# Reading a minibinder's interface with a head-to-tail connector complex protein

Target, a head-to-tail connector complex protein: MSQWDEVVEVYSAVENTDGIYAKRDWTGPVLVLSSRASVQPDRNFEMRSPERDLAQERLHVYLPYTELVDDQHRVKWRGDWYEVDGPPDLWPYGSTRHTHLIIWRAKNG

Starting design, a 93-residue minibinder: GDFMRILIVNLKKKDGLYKARLYFESEDYPEDDWPPLDVAGKTKDELLKNLKKKFEENKDYVLDSVDMIIVYKSPGLDVDEVVEFLEKKFFGQ

In silico complex, binder last:
Amino acid sequence: MSQWDEVVEVYSAVENTDGIYAKRDWTGPVLVLSSRASVQPDRNFEMRSPERDLAQERLHVYLPYTELVDDQHRVKWRGDWYEVDGPPDLWPYGSTRHTHLIIWRAKNG
Amino acid sequence: GDFMRILIVNLKKKDGLYKARLYFESEDYPEDDWPPLDVAGKTKDELLKNLKKKFEENKDYVLDSVDMIIVYKSPGLDVDEVVEFLEKKFFGQ
């Protein structure tokens, strides 16, 4: 991607498997990777839900192809934490190989 | 649309030393001819100083930039300033 002018960091939680259910601990997240990326607002989401734009920020992240990111990770971009929304879209072939994420955060107010 | 370049970094503290092992990978050379670089320091500052020296000594083998840095570190190890240094160096920031 010729517009990879941002940097994103992808983190995993420490998983606590005590008992029957896995439980994620985000007090000490573990950096998985740091990558150059393109980060774009989700313009359609913002235009369709003006009141929700005040409560949530939603972004498209394009980074070089990787299979290391999943929907249980969190992304740090420009100092803010975002959750990954759904499974990443993987584009493994062609001259523009990339991974596409949708990420979001709550704007608490 | 060219080949992706990756830096893989293992960071740990063992026997009182901060240790880093660095690997470069590229899609056009997937079986990687870059030998690993090993660096250590008694403190994080000494590790950084020795990283900078190692990169200068291996200027012909160290990539000018990468697209992605994959980090493996010991749980709970505070090496954020080492990662920030690598990001600034290899992402051009």

The site centres on the target strand running from Val30 to Arg36. The binder's fourth strand pairs with it through backbone hydrogen bonds, its second helix lies alongside, and its loops reach the target's Pro64 and Arg97. All structures and binding effects here come from prediction rather than experiment.

Each trial mutates the binder and is compared with the working design, the best so far.

## The helix and the paired strand

How does Glu87→Lys compare with the starting design in affinity? It is predicted to outperform it by far. Glu87, on the second helix, hydrogen-bonds to the target's Ser34 but sits near a like charge, the target's Glu9. Lysine gives up that hydrogen bond, still rests against Ser34 and forms a salt bridge with Glu9. Turning repulsion into attraction probably explains the gain, although binder Glu84 now also lies near Glu9. This becomes the working design.

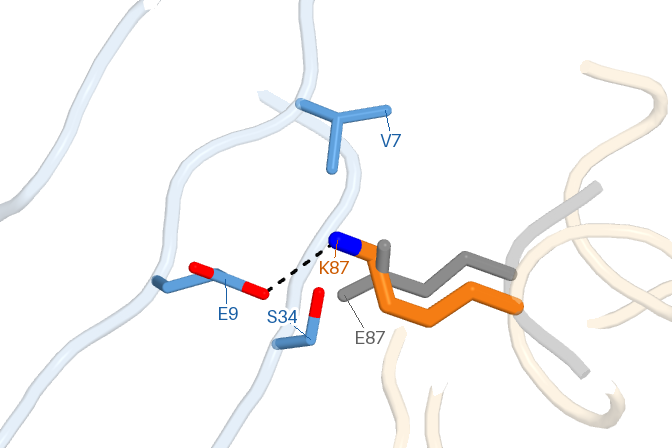
Glu87→Lys beside target Val7, Glu9 and Ser34, with the old side chain gray, the new one orange and target residues blue. In every panel, a dashed line is a polar contact in that particular model; the text goes by what most predictions agree on, which may be fewer bonds.

How does a variant with Glu27→Tyr, Ile69→Met and Ile70→Met bind? More weakly, the prediction says, so it is set aside. Tyrosine only grazes the target's Arg97, where loop residue Glu27 made a salt bridge. The strand methionines keep the backbone bond to target Ser34 and the contact with target Leu68, but the binder shifts. No single mutation can be blamed.

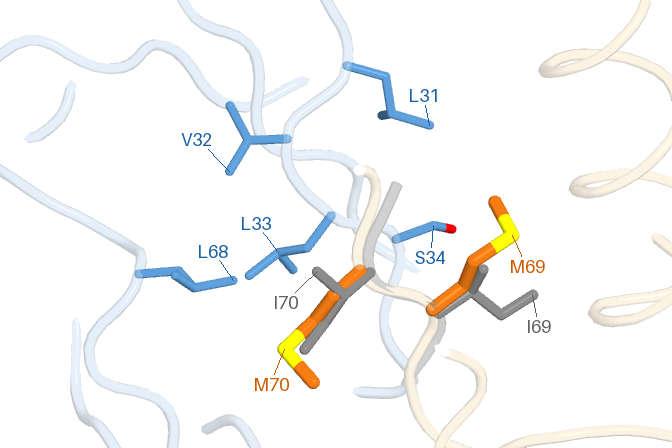
Ile69→Met and Ile70→Met with target Leu31, Val32, Leu33, Ser34 and Leu68.

Do Asp67→Ala, Ile70→Tyr and Phe91→Leu sacrifice binding strength? Yes, predicted strength falls sharply, and the variant is dropped. In the working design, Asp67's backbone bonds to target Ser35 and Arg36, Ile70 meets Leu68, and Phe91 covers Val7 and Ser34 through Arg36. The variant cannot be placed reliably, so which of these contacts suffers is unknown.

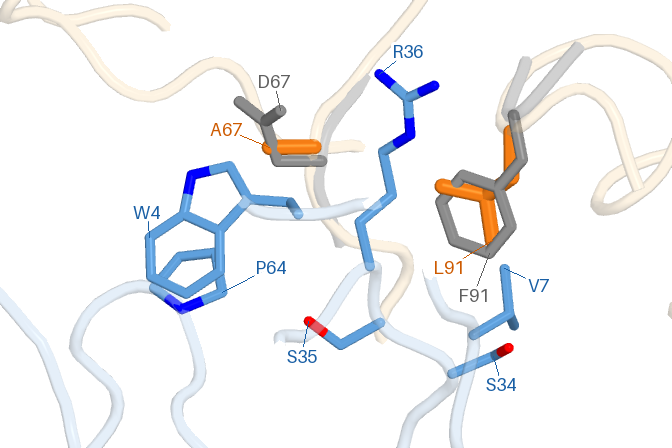
Phe91→Leu and Asp67→Ala, overlaid on the earlier design's pose, near target Val7, Ser34, Ser35 and Arg36.

## The loops facing Pro64 and Arg97

With Met4→Thr and Tyr23→Ala, does the binder hold on as well as before? Yes, it is predicted to hold on better, and both mutations join the working design. Threonine sits against the target's Pro64 as methionine did, while position 23, on the second strand, has no lasting target contact either way. Binder Val83 loses touch with target Leu31. These contacts do not explain the gain.

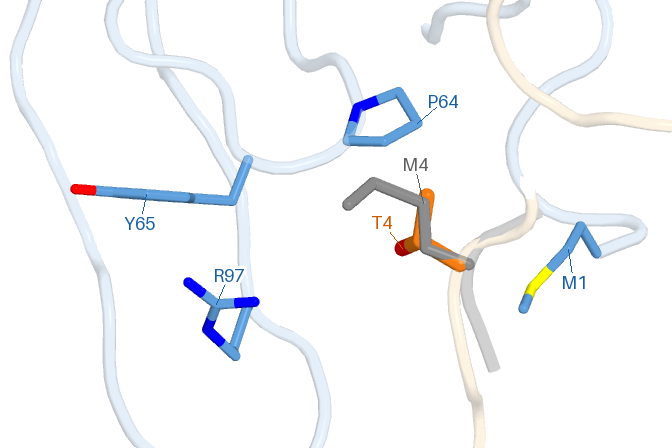
Met4→Thr near target Pro64, Tyr65 and Arg97.

Do Glu27→His, Phe90→His and Gly92→Asp compromise binding? Yes, severely in the prediction, and none is kept. Histidine lacks the negative charge that Glu27 offers the target's Arg97, while Phe90 and Gly92, at the helix's end, only brush target Arg36. With no dependable placement for the variant, the cause stays open.

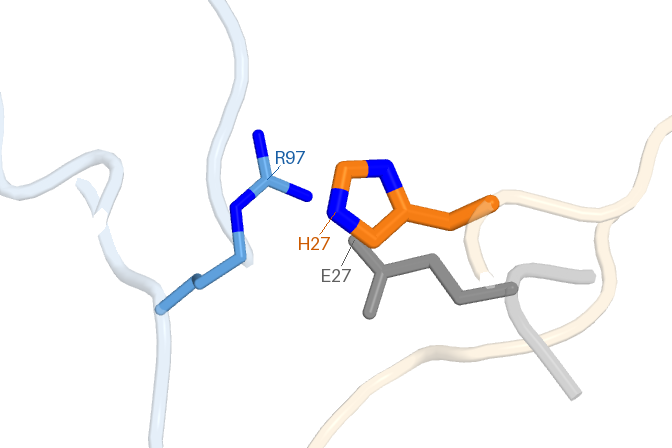
Glu27→His, overlaid on the earlier design's pose, beside target Arg97.

## The fourth strand and neighbouring helix

If Phe3→Tyr, Ile70→Leu and Lys87→Ala are introduced, does binding go down? Yes, predicted binding drops steeply, so the working design stands. Position 3 makes no consistent target contact, and Leu70 touches target Leu33 as well as Leu68. Alanine, however, loses Lys87's salt bridge to Glu9 and its contact with Ser34, and the binder moves. The missing lysine is a plausible cause, though it is not isolated here.

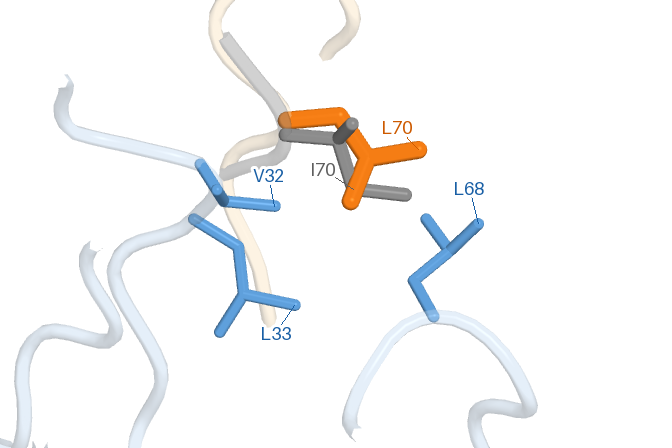
Ile70→Leu with target Val32, Leu33 and Leu68.

How does the affinity of a Met68→Ile, Ile69→His variant compare? It is expected to fall far short and is discarded. Met68 lies against the target's Ser35, Pro64 and Thr66, and Ile69's backbone pairs with Ser34. The variant finds no trustworthy position. A branched side chain at 68 or a polar ring at 69 might disturb the paired strand.

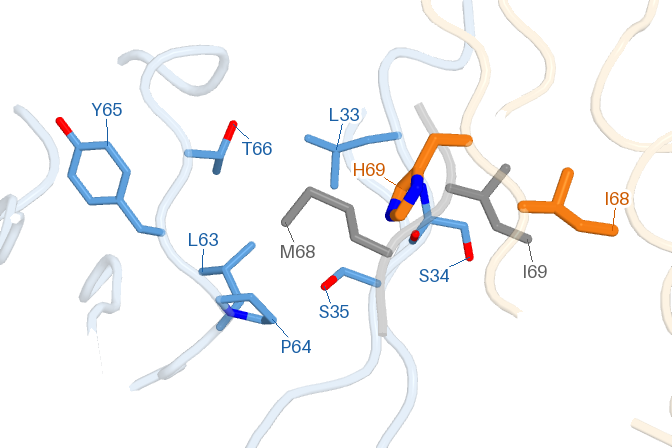
Met68→Ile and Ile69→His, overlaid on the earlier design's pose, near target Ser34, Ser35, Pro64 and Thr66.

How does the binder fare with Tyr61→Lys, Asp80→Ser and Phe91→Glu? It is predicted to bind more tightly, and all three enter the working design. Loop position 61 and helix position 80 form no persistent target contacts. Glu91 trades phenylalanine's broad coverage for hydrogen bonds to the target's Ser34 and the backbone of Ser35, while binder Gln93 settles against Val7. Glutamate suits these polar partners, but the gain belongs to the combination.

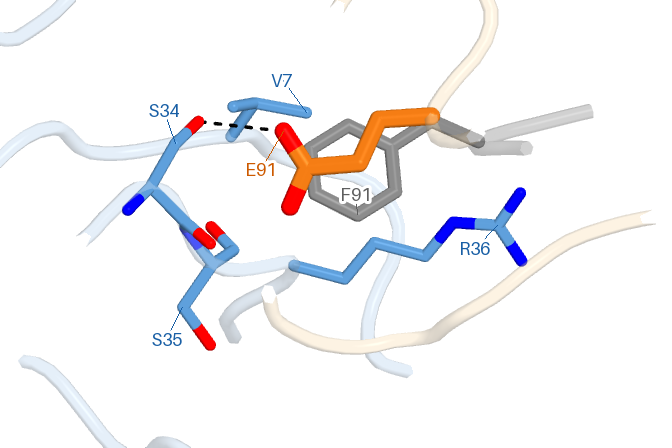
Phe91→Glu with target Val7, Ser34, Ser35 and Arg36.

Is strength sacrificed by Met68→Tyr and Lys73→Val? Yes, the computed loss is large, and neither is retained. Lys73, further along the strand, scarcely reaches target Val30, whereas Met68 sits among Ser35, Pro64 and Thr66. A rigid ring may fit there poorly, though the variant's placement is too uncertain to show it.

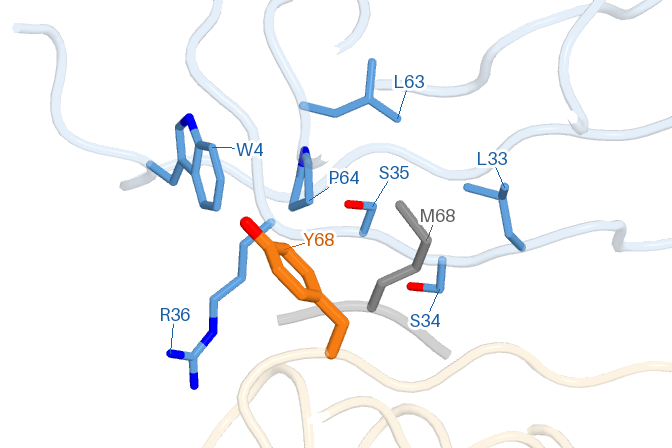
Met68→Tyr, overlaid on the earlier design's pose, near target Ser35, Leu63 and Pro64.

Does Met68→Ala still hold the target as well? No, its predicted hold is far weaker, so methionine stays. Again no credible placement emerges, and this time one mutation is responsible. Alanine is presumably too short to fill the space by target Ser35, Pro64 and Thr66. Taken with the isoleucine and tyrosine variants, this suggests that methionine's length and flexibility both matter.

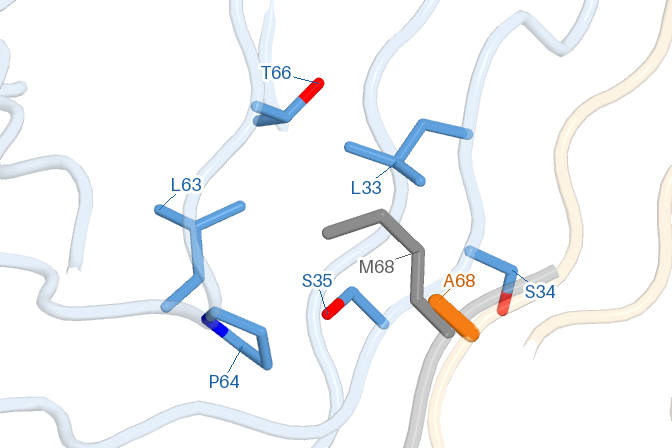
Met68→Ala with target Ser35, Pro64 and Thr66.

Is binding compromised by Val66→Leu, Ile70→Leu and Val71→Ile? Yes, heavily according to the prediction, and the variant is left behind. Leu66 keeps the loop's backbone bond to target Arg36, and Leu70 adds a contact with Leu33. Ile71 touches Leu31 but loses valine's backbone pairing with Val32. The binder shifts, and its Lys87 and Glu91 leave Ser34. The added hydrophobic contact apparently cannot offset the disturbed alignment.

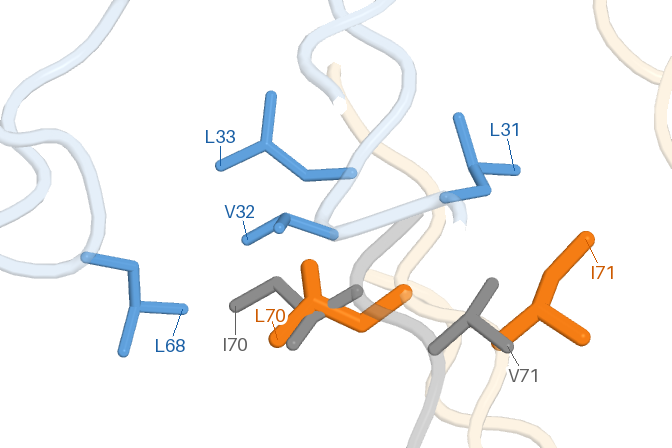
Ile70→Leu and Val71→Ile with target Leu31, Val32, Leu33 and Leu68.

## The helix end and the flanking contacts

Does binding go down with Glu91→Tyr? No, predicted binding holds about steady, and without a clear gain Glu91 stays. Tyrosine hydrogen-bonds to the target's Ser34 and Ser35, as glutamate does, and spreads over Val7 and Arg36 too. Binder Val71 and Val83 regain Leu31, while Gln93 leaves Val7. This partly polar patch seems to accept either side chain.

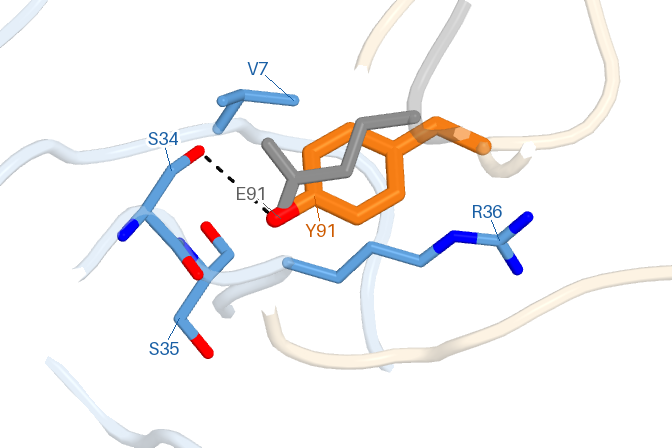
Glu91→Tyr with target Val7, Ser34, Ser35 and Arg36.

How does a variant carrying Glu27→Gln, Asp67→Glu and Ile70→Met compare in affinity? It is predicted to fall well short and is not adopted. Gln27 replaces the salt bridge to target Arg97 with hydrogen bonds to Tyr65 and Arg97. Glu67 keeps its backbone bonds and leans on Arg36, and Met70 still meets Leu68. Meanwhile, binder Glu91 loses its bonds to Ser34 and Ser35, which Phe90 now touches. That rearrangement may be costly, but its source is unclear.

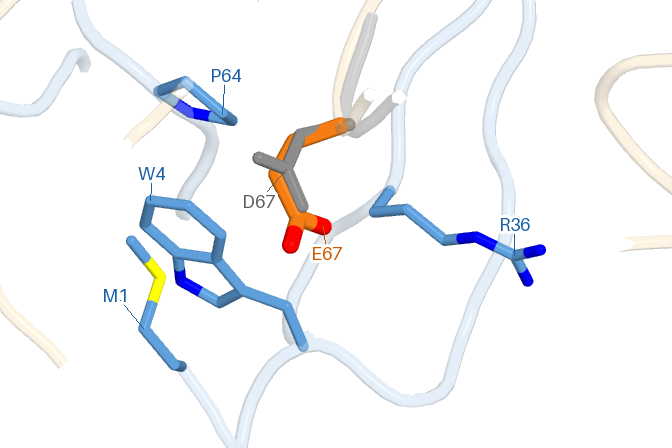
Asp67→Glu near target Trp4, Arg36 and Pro64.

How do Glu25→Lys and Glu91→Phe affect binding? The variant is expected to bind much as the working design does, which is therefore unchanged. Position 25, on the second strand, has no stable target contact. Phenylalanine gives up glutamate's hydrogen bonds and again covers target Val7 and Ser34 through Arg36. The tie hints that the earlier gain with Glu91 owed something to Lys61 or Ser80.

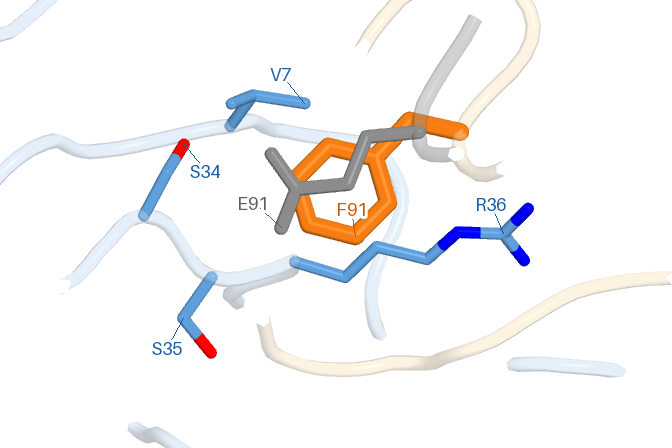
Glu91→Phe with target Val7, Ser34, Ser35 and Arg36.

Do Thr4→Ser and Ile70→Tyr sacrifice strength? Yes, a great deal of predicted strength is lost, and both are rejected. The binder changes position, with Ser4 no longer held against target Pro64 nor Tyr70 against Leu68. Serine lacks threonine's methyl group, and tyrosine may be too bulky for isoleucine's place. Either could contribute.

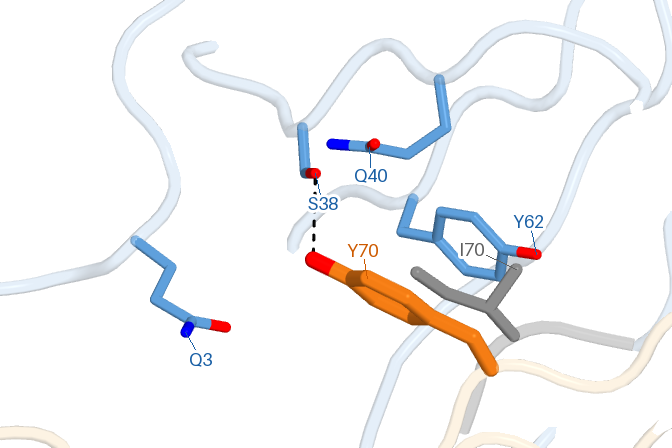
Ile70→Tyr, with the old binder overlaid on the new pose, near target Gln3, Ser38, Gln40 and Tyr62.

With Glu27→Arg, does the binder hold on as well as before? Yes, about as well in the prediction, so Glu27 remains. Arginine brings a like charge near the target's Arg97, but rests against Tyr65 and hydrogen-bonds to its backbone. Binder Asp2 takes over the salt bridge to Arg97. These replacements probably compensate, so Glu27's own bridge appears dispensable.

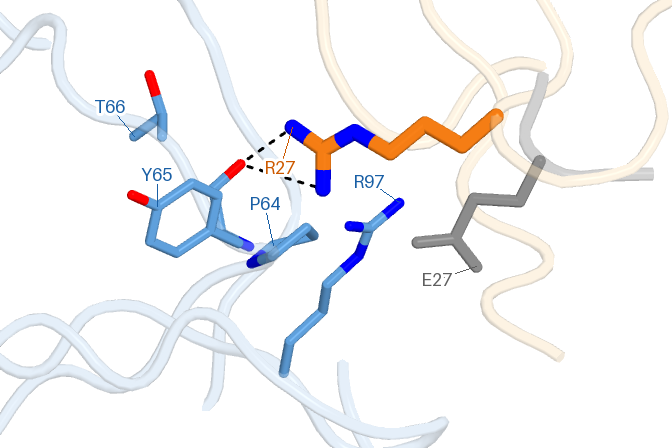
Glu27→Arg with target Pro64, Tyr65, Thr66 and Arg97.

## What this target wants

The best design carries Met4→Thr, Tyr23→Ala, Tyr61→Lys, Asp80→Ser, Glu87→Lys and Phe91→Glu. It has a confidently modelled interface and is predicted to bind far better than the starting design.

Final design: GDFTRILIVNLKKKDGLYKARLAFESEDYPEDDWPPLDVAGKTKDELLKNLKKKFEENKDKVLDSVDMIIVYKSPGLDVSEVVEFLKKKFEGQ

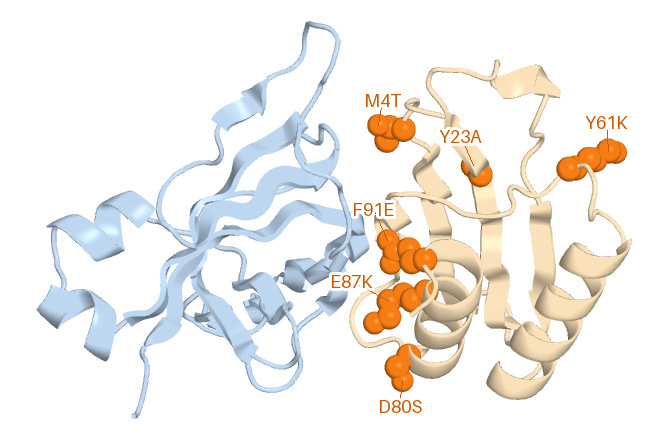
The final complex, with the target pale blue, the binder pale orange and side chains that differ from the start as orange spheres.

The predictions favor an undisturbed backbone pairing of binder residues 67, 69 and 71 with the target's Arg36, Ser34 and Val32. They favor a long, flexible methionine at 68, against target Ser35, Pro64 and Thr66, and a positive lysine at 87, facing Glu9. Isoleucine is the safest choice at 70, beside target Leu68: every variant replacing it fares worse, although each carries other mutations too.

The margins allow more freedom. Binder position 91 accepts glutamate, tyrosine or phenylalanine, and 27 accepts glutamate or arginine, with Asp2 pairing with target Arg97 in the latter case. Threonine serves at position 4, against target Pro64.

The predictions argue against an acid at 87, against shortening Met68, and against reshaping the paired strand for extra contacts at the expense of its alignment with the target.